# Improving a Minibinder Against a Bacterial HIRAN Domain, One Design at a Time

The target is the HIRAN domain-containing protein from Bacteria; the sequence shown may be one domain of it. The binder is an 88-residue minibinder.

Target sequence: MAVRAQRLIELHHSPVAGFQYHQGETVWSMLQTGMSLDLVREPDNAFDACAVRVDWQGHKLGYVPRTDNVFTCHLLDHGERVSAKILTLQTGNNPWDRIEIALFLAP

Starting binder sequence: QSEEEREAKRALSTAMNQLLRGEKVELPEEYIDLFVDIIKGWFEKGGKTLTALAIKALGQVYPEKAEELAKELGISKEEIEEIVKKVQ

This is the structural model for those sequences.
């Protein structure tokens, strides 16, 4: 039933690794809590075969951290529908604290 | 919702990552009842793969609790192993 969105399972919360190195600052003023994010597999990533990229409307924001990406990587590769939403946005000097996302599974 | 629920979900997520990496699984004892409730909720929402991974991870630290939970949910040990094997 679409009203409750009960079909989504909240997994956990995650920072976005490398947020300061991509387009996050360029689009910062447009980002709002609750916005949907795309999780994109990068199996050919030379640094991490389990890399899961985080995009907002075609803009790369960074990655699910390597410490948290393995089961998400496996779920996506198994054809499960995993998505993310912006949970918090914080202005500050600490780039790894700028954005927190919540991951969801649509069974 | 509660801060304890968020911490328990994070611990379960970490435990599933540890399981898939072949690392030692750690689950704080103070949240054991919350882990069970969270896994039941995932199962009720149709998260079959997630449920199997979580029960397997739980069983690394609390084998009796994991066995009881699987029995309560009607998921056989063989079914759990088959699902986990498919994803790793």
């Amino acid at each position: 039933m679409a009203v409750r969105a009960q079909r989504l399972i909240e997994l956990h919360h995650s920072p976005v690794a490398g947020f300061q190195y991509h387009q996050g600052e360029t689009v910062w003023s447009m980002l709002q809590t609750g916005m949907s994010l795309d999780l994109v597999r990068e199996p050919d990533n030379a640094f991490d075969a389990c890399a899961v990229r985080v995009d907002w409307q075609g803009h790369k924001l960074g990655y699910v951290p390597r410490t948290d990406n393995v089961f998400t990587c496996h779920l996506l590769d198994h054809g499960e529908r995993v998505s993310a939403k912006i949970l918090t946005l914080q202005t500050g000097n600490n780039p790894w604290d700028r954005i927190e996302i919540a991951l969801f599974l649509a069974p | 919702q509660s801060e304890e629920e968020r911490e328990a979900k994070r611990a379960l997520s970490t435990a599933m990552n540890q399981l898939l990496r072949g690392e030692k699984v750690e689950l704080p004892e103070e949240y054991i009842d919350l882990f069970v409730d969270i896994i039941k909720g995932w199962f009720e929402k149709g998260g079959k793969t997630l449920t199997a991974l979580a029960i397997k991870a739980l069983g690394q630290v609390y084998p009796e609790k994991a066995e009881e939970l699987a029995k309560e949910l009607g998921i056989s040990k063989e079914e759990i192993e088959e699902i986990v094997k498919k994803v790793q």

The structures and binding effects described here are plausible, but all are computed and none has been measured.

The site on the target combines three surfaces. A strand carries I9, E10, L11, H12 and H13, with L105 beside it on another strand. A helix offers N69, V70, F71, H74, L75 and H78. Loops add R7, L8, R66, T67, D68, E80 and P107. The site is therefore greasy in places (I9, L11, V70, F71), rich in histidine, and charged at R66 and D68.

In the starting model, binder helix 1 does most of the work. Its R6, R10 and S13 meet H13 and H12, M16 and L20 pack on F71, and N17 and R21 reach backbone groups of the 66–71 stretch. W42 and K45 on helix 2 cover I9, L50 on helix 3 packs on L11 and L105, and V87 on helix 5 meets H74. Each design below was compared with the best design so far, which at first was the starting sequence.

## 1. K9V/K45Y

This design paired K9V on helix 1 with K45Y on helix 2. It was predicted to be strongly deleterious, so the starting sequence remained the best design so far. K9 had only grazed E10, L11 and H12, while K45 had packed on I9. The variant gave no binding pose that could be trusted, so its contacts cannot show which mutation did the harm.

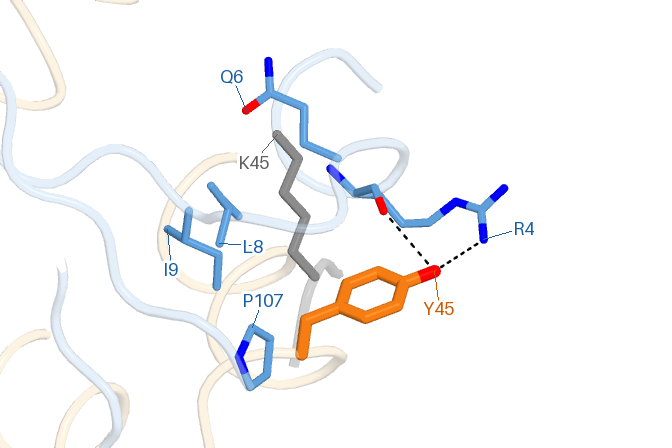
Close-up of K45Y near target residues R4, Q6, L8, I9 and P107, with the old side chain in gray, the new one in orange and the target's residues in blue. The close-ups each come from a single predicted structure, whose polar contacts are dashed; a bond that most other predictions lack is treated as absent in the text.

## 2. K9R/V87L

Here K9R on helix 1 was joined to V87L on helix 5. The pair was predicted to be neutral, and the starting sequence was kept. R9 gained a side-chain hydrogen bond to the backbone of E10 and packed on H12. L87 kept the hydrogen bond from its own backbone to H74 and added packing there. Elsewhere, T49 lost its contacts with L75 and E80, which may have offset these gains.

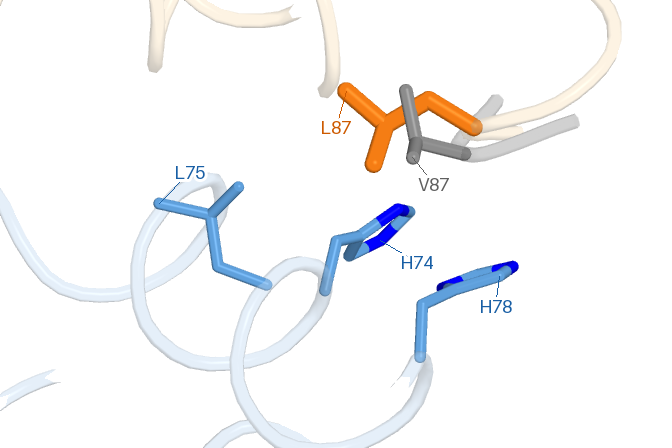
Close-up of V87L near target residues H74, L75 and H78.

## 3. K45I/T49S

The next design changed K45 to isoleucine and T49, on helix 3, to serine. It was predicted to weaken binding and was not carried forward. K45 had packed on I9; T49 had packed on L75 and hydrogen-bonded to E80. The model no longer placed the variant with confidence, so the loss cannot be assigned to either mutation.

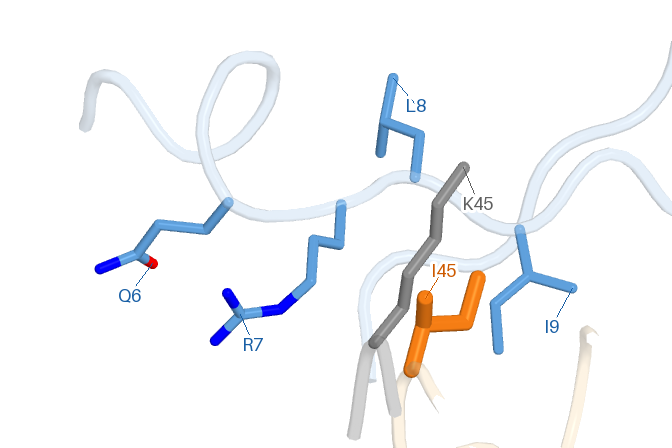
Close-up of K45I near target residues Q6, R7, L8 and I9.

## 4. R10K/K86E

R10K on helix 1 was combined with K86E on helix 5. The design was predicted to be beneficial and became the best design so far. The contacts do not explain why: R10 had hydrogen-bonded to the backbone of H13, whereas K10 made only slight contact with H12, and residue 86 stayed at the fringe of H78 before and after. Nor can the gain be divided between the two mutations.

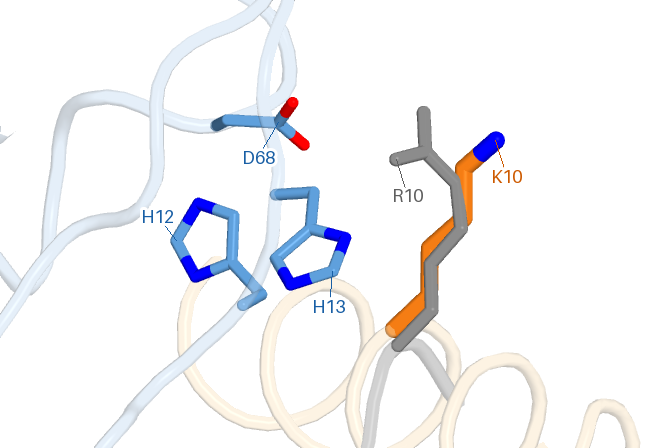
Close-up of R10K near target residues H12, H13 and D68.

## 5. N17K/R21G

Both mutations, N17K and R21G, fell on helix 1. Together they were predicted to diminish binding severely, and the best design so far stood. N17 had hydrogen-bonded to the backbone of T67, V70 and F71 while packing on D68 and V70. R21 had hydrogen-bonded to the backbone of R66 and packed on V70. Glycine has no side chain to do either job, which probably contributed, but without a dependable pose the share of each mutation is unknown.

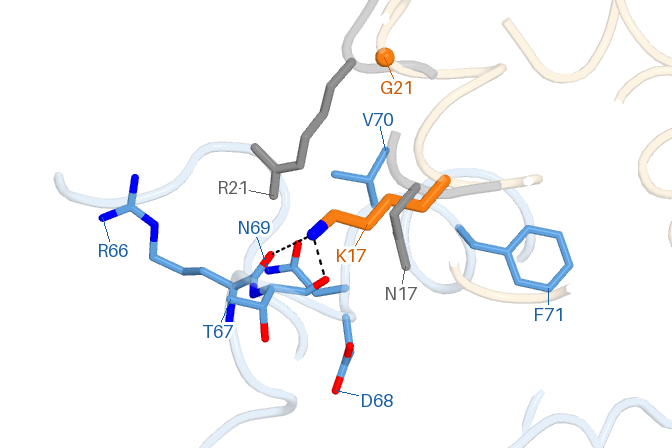
Close-up of N17K and R21G near target residues R66, T67, D68, N69, V70 and F71.

## 6. S13A

This design carried one mutation, S13A, in the middle of helix 1. It was a far poorer predicted binder, and serine was retained. S13 had hydrogen-bonded to H12 and packed on H12 and F71. Alanine cannot form that side-chain hydrogen bond, a likely part of the loss, although the variant's own pose was too uncertain to confirm it.

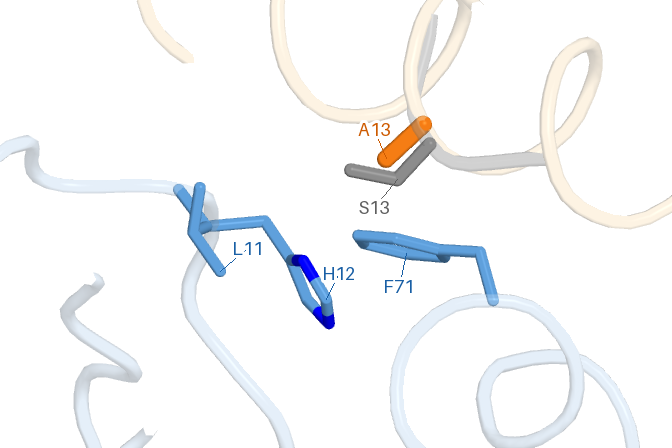
Close-up of S13A, with the variant laid onto the earlier design's pose, near target residues L11, H12 and F71.

## 7. T51V/E86K

T51V on helix 3 was tested with E86K, which restored the starting lysine on helix 5. The design ranked lower, so T51 and E86 stayed. Residue 51 had no steady contact with the target in either version. K86 gained a hydrogen bond from its backbone to H78, and K10 formed a salt bridge with D68. These apparent gains do not account for the poorer prediction.

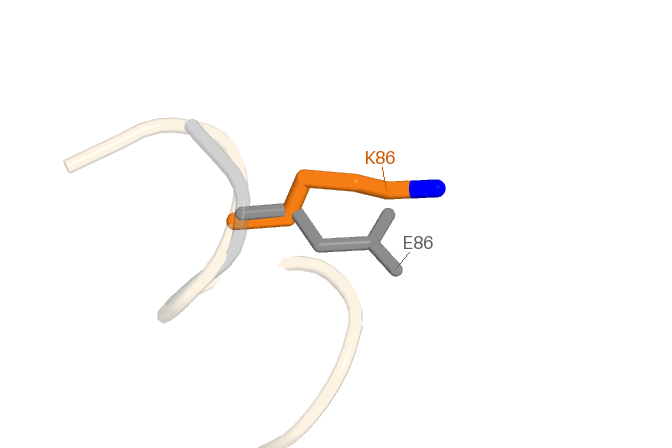
Close-up of E86K, with no target residue close enough to be drawn.

## 8. L20V

A single mutation, L20V, trimmed a helix 1 side chain. It was predicted to be strongly deleterious, and leucine was kept. L20 had packed on V70, F71 and H74; V20 reached only V70. The smaller side chain probably fills this greasy patch less well. A new salt bridge between K10 and D68 did not rescue the design.

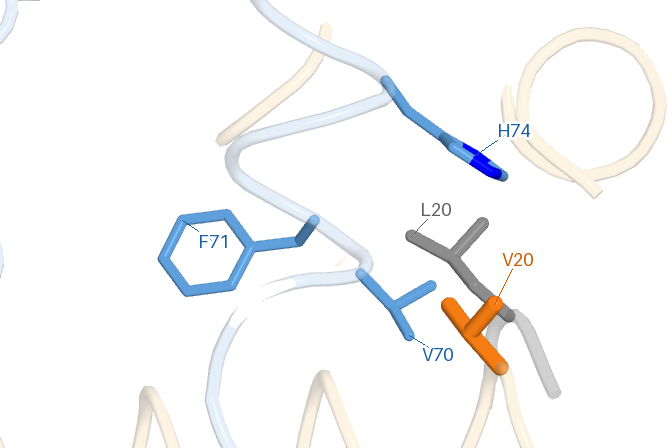
Close-up of L20V near target residues V70, F71 and H74.

## 9. E86N/V87H

Two neighbors on helix 5 changed together: E86N and V87H. The design was predicted to weaken binding and was set aside. N86 gained a backbone hydrogen bond to H78. H87 kept its backbone hydrogen bond to H74 and packed on both H74 and H78. The contacts increased while the prediction fell, so they offer no explanation.

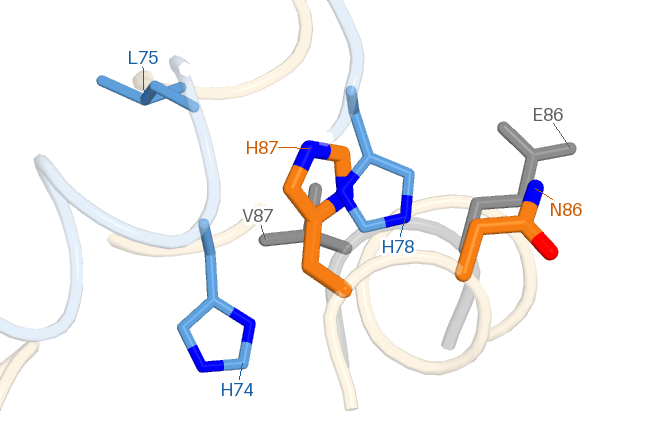
Close-up of V87H and E86N near target residues H74, L75 and H78.

## 10. K9E/R21Q

K9E and R21Q both altered charged positions on helix 1. The pair was predicted to be deleterious, leaving the best design so far unchanged. R21 had hydrogen-bonded to the backbone of R66 and packed on V70, but Q21 held no steady contact. E9 now packed on V70, a sign that the binder had settled differently. Losing the long, charged arginine may have mattered, though the shifted pose and the paired mutation leave this open.

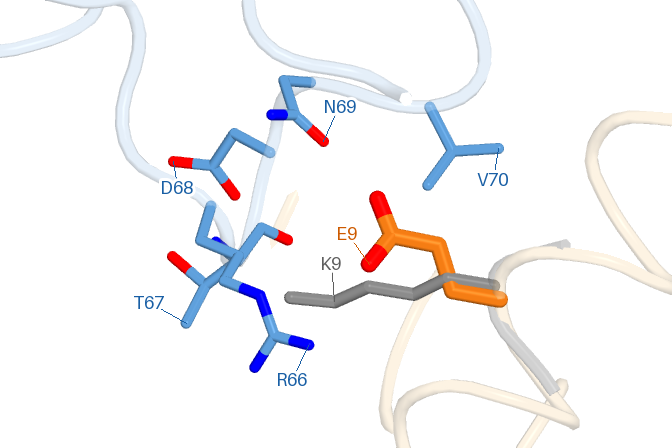
Close-up of K9E, with the old binder laid onto the new pose, near target residues R66, T67, D68, N69 and V70.

## 11. E86K/V87Q

This design joined E86K to V87Q on helix 5. It was a poorer predicted binder and was not adopted. K86 again gained a backbone hydrogen bond to H78, and Q87 kept both its backbone hydrogen bond to H74 and its packing there. R21 now sat close to the like-charged R66, which may have cost something, but the local contacts give no clear reason.

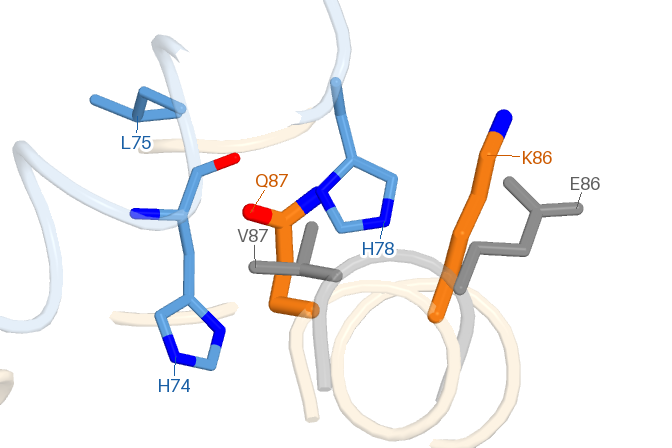
Close-up of V87Q and E86K near target residues H74, L75 and H78.

## 12. T14D/K45L

T14D on helix 1 was paired with K45L on helix 2. The design was predicted to strengthen binding and became the best design so far. L45 packed on R7 as well as I9, and a nonpolar side chain plausibly suits I9 better than lysine does. D14, like T14, only brushed D68. K10 gained packing on H12, while N17 lost its packing on V70. The two mutations were not separated.

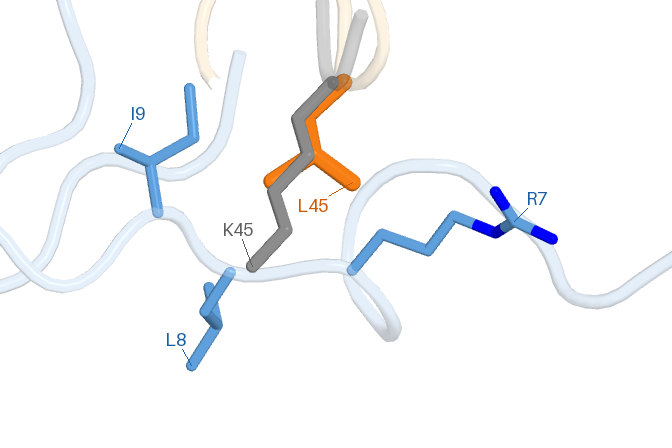
Close-up of K45L near target residues R7, L8 and I9.

## 13. R21E/V87N

R21E on helix 1 was tested with V87N on helix 5. Binding was predicted to fall sharply, so R21 and V87 remained. E21 still packed on V70 but lost the side-chain hydrogen bonds to the backbone of R66 and T67. N87 lost the backbone hydrogen bond and packing at H74, gaining a hydrogen bond to H78. Contacts were lost at both positions, so either mutation, or both, could be responsible.

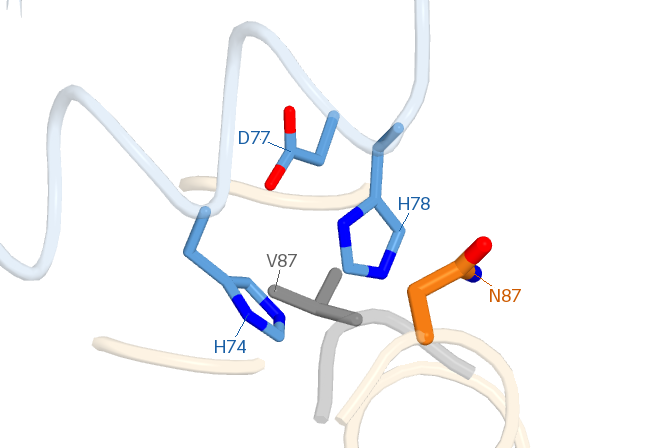
Close-up of V87N near target residues H74, D77 and H78.

## 14. K9Q/L20A

K9Q was combined with L20A, a deeper cut at the position where valine had been tried. The design was predicted to be strongly deleterious and was rejected. L20 had packed on V70, F71 and H74, and alanine is too small to replace that bulk. This fits the L20V result, but no reliable pose emerged, and K9Q may also have contributed.

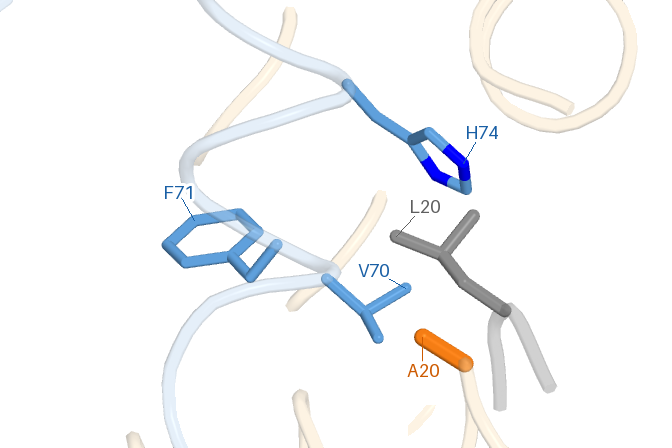
Close-up of L20A near target residues V70, F71 and H74.

## 15. S13A

S13A was tried again, now in a background containing D14 and L45. This time it was predicted to be beneficial and became the best design so far. In this background S13 had packed on H12 and F71 without a hydrogen bond to H12, and A13 kept the same packing. With no such bond to lose, the change may have cost less, although that alone does not explain a gain.

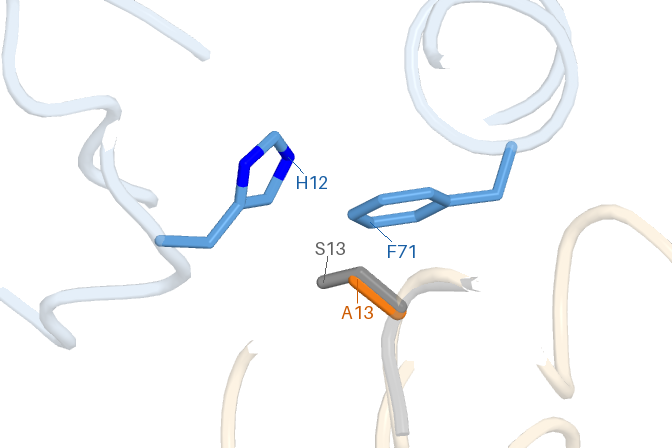
Close-up of S13A near target residues H12 and F71.

## 16. K10E

The single mutation K10E reversed a charge on helix 1. It was predicted to diminish binding, and lysine was kept. K10 had packed on H12 and formed a salt bridge with D68. E10 still packed on H12 and gained a side-chain hydrogen bond to the backbone of H13, but its negative charge could no longer pair with D68, a probable reason for the decline.

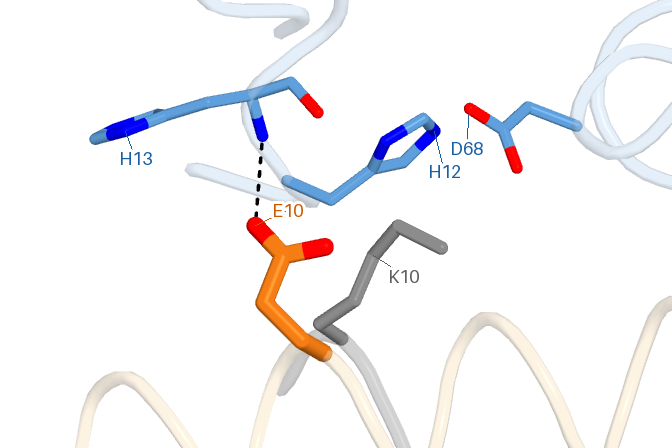
Close-up of K10E near target residues H12, H13 and D68.

## 17. I39L/Q60E

I39L on helix 2 was joined to Q60E on helix 3. The design ranked higher and became the best design so far. Neither position steadily touched the target before or after, and N17 even lost its packing on F71. The interface therefore does not explain the gain, which could come from effects within the binder.

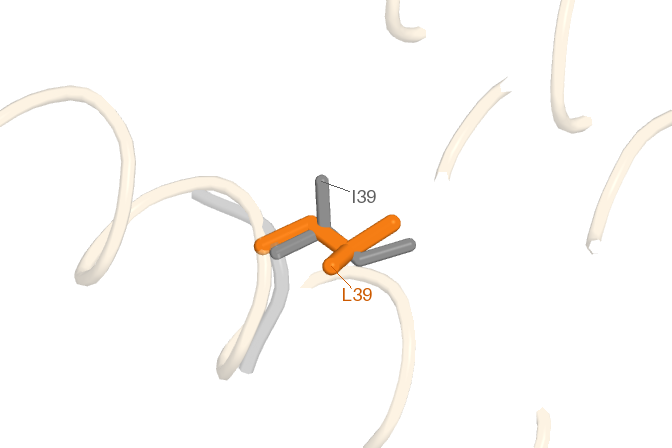
Close-up of I39L, with no target residue close enough to be drawn.

## The final design

The last design adopted was also the best overall. It carries R10K, S13A, T14D, I39L, K45L, Q60E and K86E, and was predicted to bind far better than the starting sequence, with a confidently modelled interface.

Final binder sequence: QSEEEREAKKALADAMNQLLRGEKVELPEEYIDLFVDILKGWFELGGKTLTALAIKALGEVYPEKAEELAKELGISKEEIEEIVKEVQ

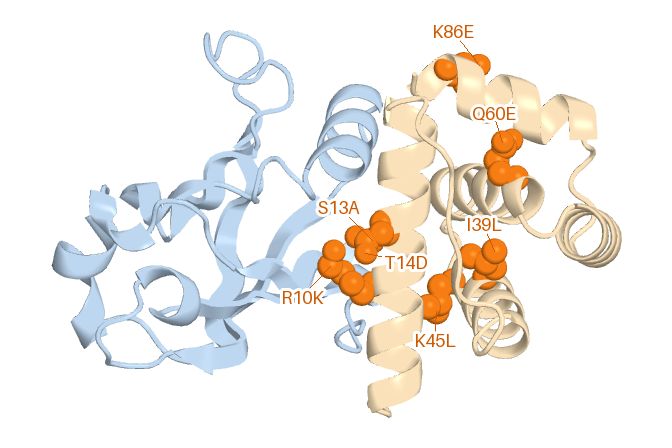
The whole final complex, with the target in pale blue, the binder in pale orange, and the side chains that differ from the start shown as orange spheres.

## What this target wants from a binder

The predictions favor a helix 1 that matches the target's alternation of greasy and polar surface. Position 20 gives the clearest lesson: it needs leucine's bulk against V70, F71 and H74, since valine alone was strongly deleterious and alanine, in a pair, fared no better. Position 10 favors a positive charge near D68, and glutamate there is best avoided. Position 13 suits a small side chain against H12 and F71, but whether alanine helped depended on the background.

R21 appears valuable for its reach to the backbone of R66 and T67 and its packing on V70. Glycine, glutamine and glutamate all accompanied losses, though always beside another mutation. N17 makes similar backbone contacts, and its one replacement, lysine, was likewise tested only in a pair.

On helix 2, position 45 favors leucine over I9. Tyrosine and isoleucine appeared in poorer designs, so being nonpolar is not enough, but none of the three was isolated. W42 and L50 extend the greasy contact to I9, L11 and L105; neither was varied.

At helix 5, the safest course is to keep E86 and V87. Polar replacements at 87 came only in losing pairs, while leucine came in a neutral one. Extra contacts with H78 repeatedly failed to improve the prediction, a reminder that counting contacts is no substitute for comparing whole designs.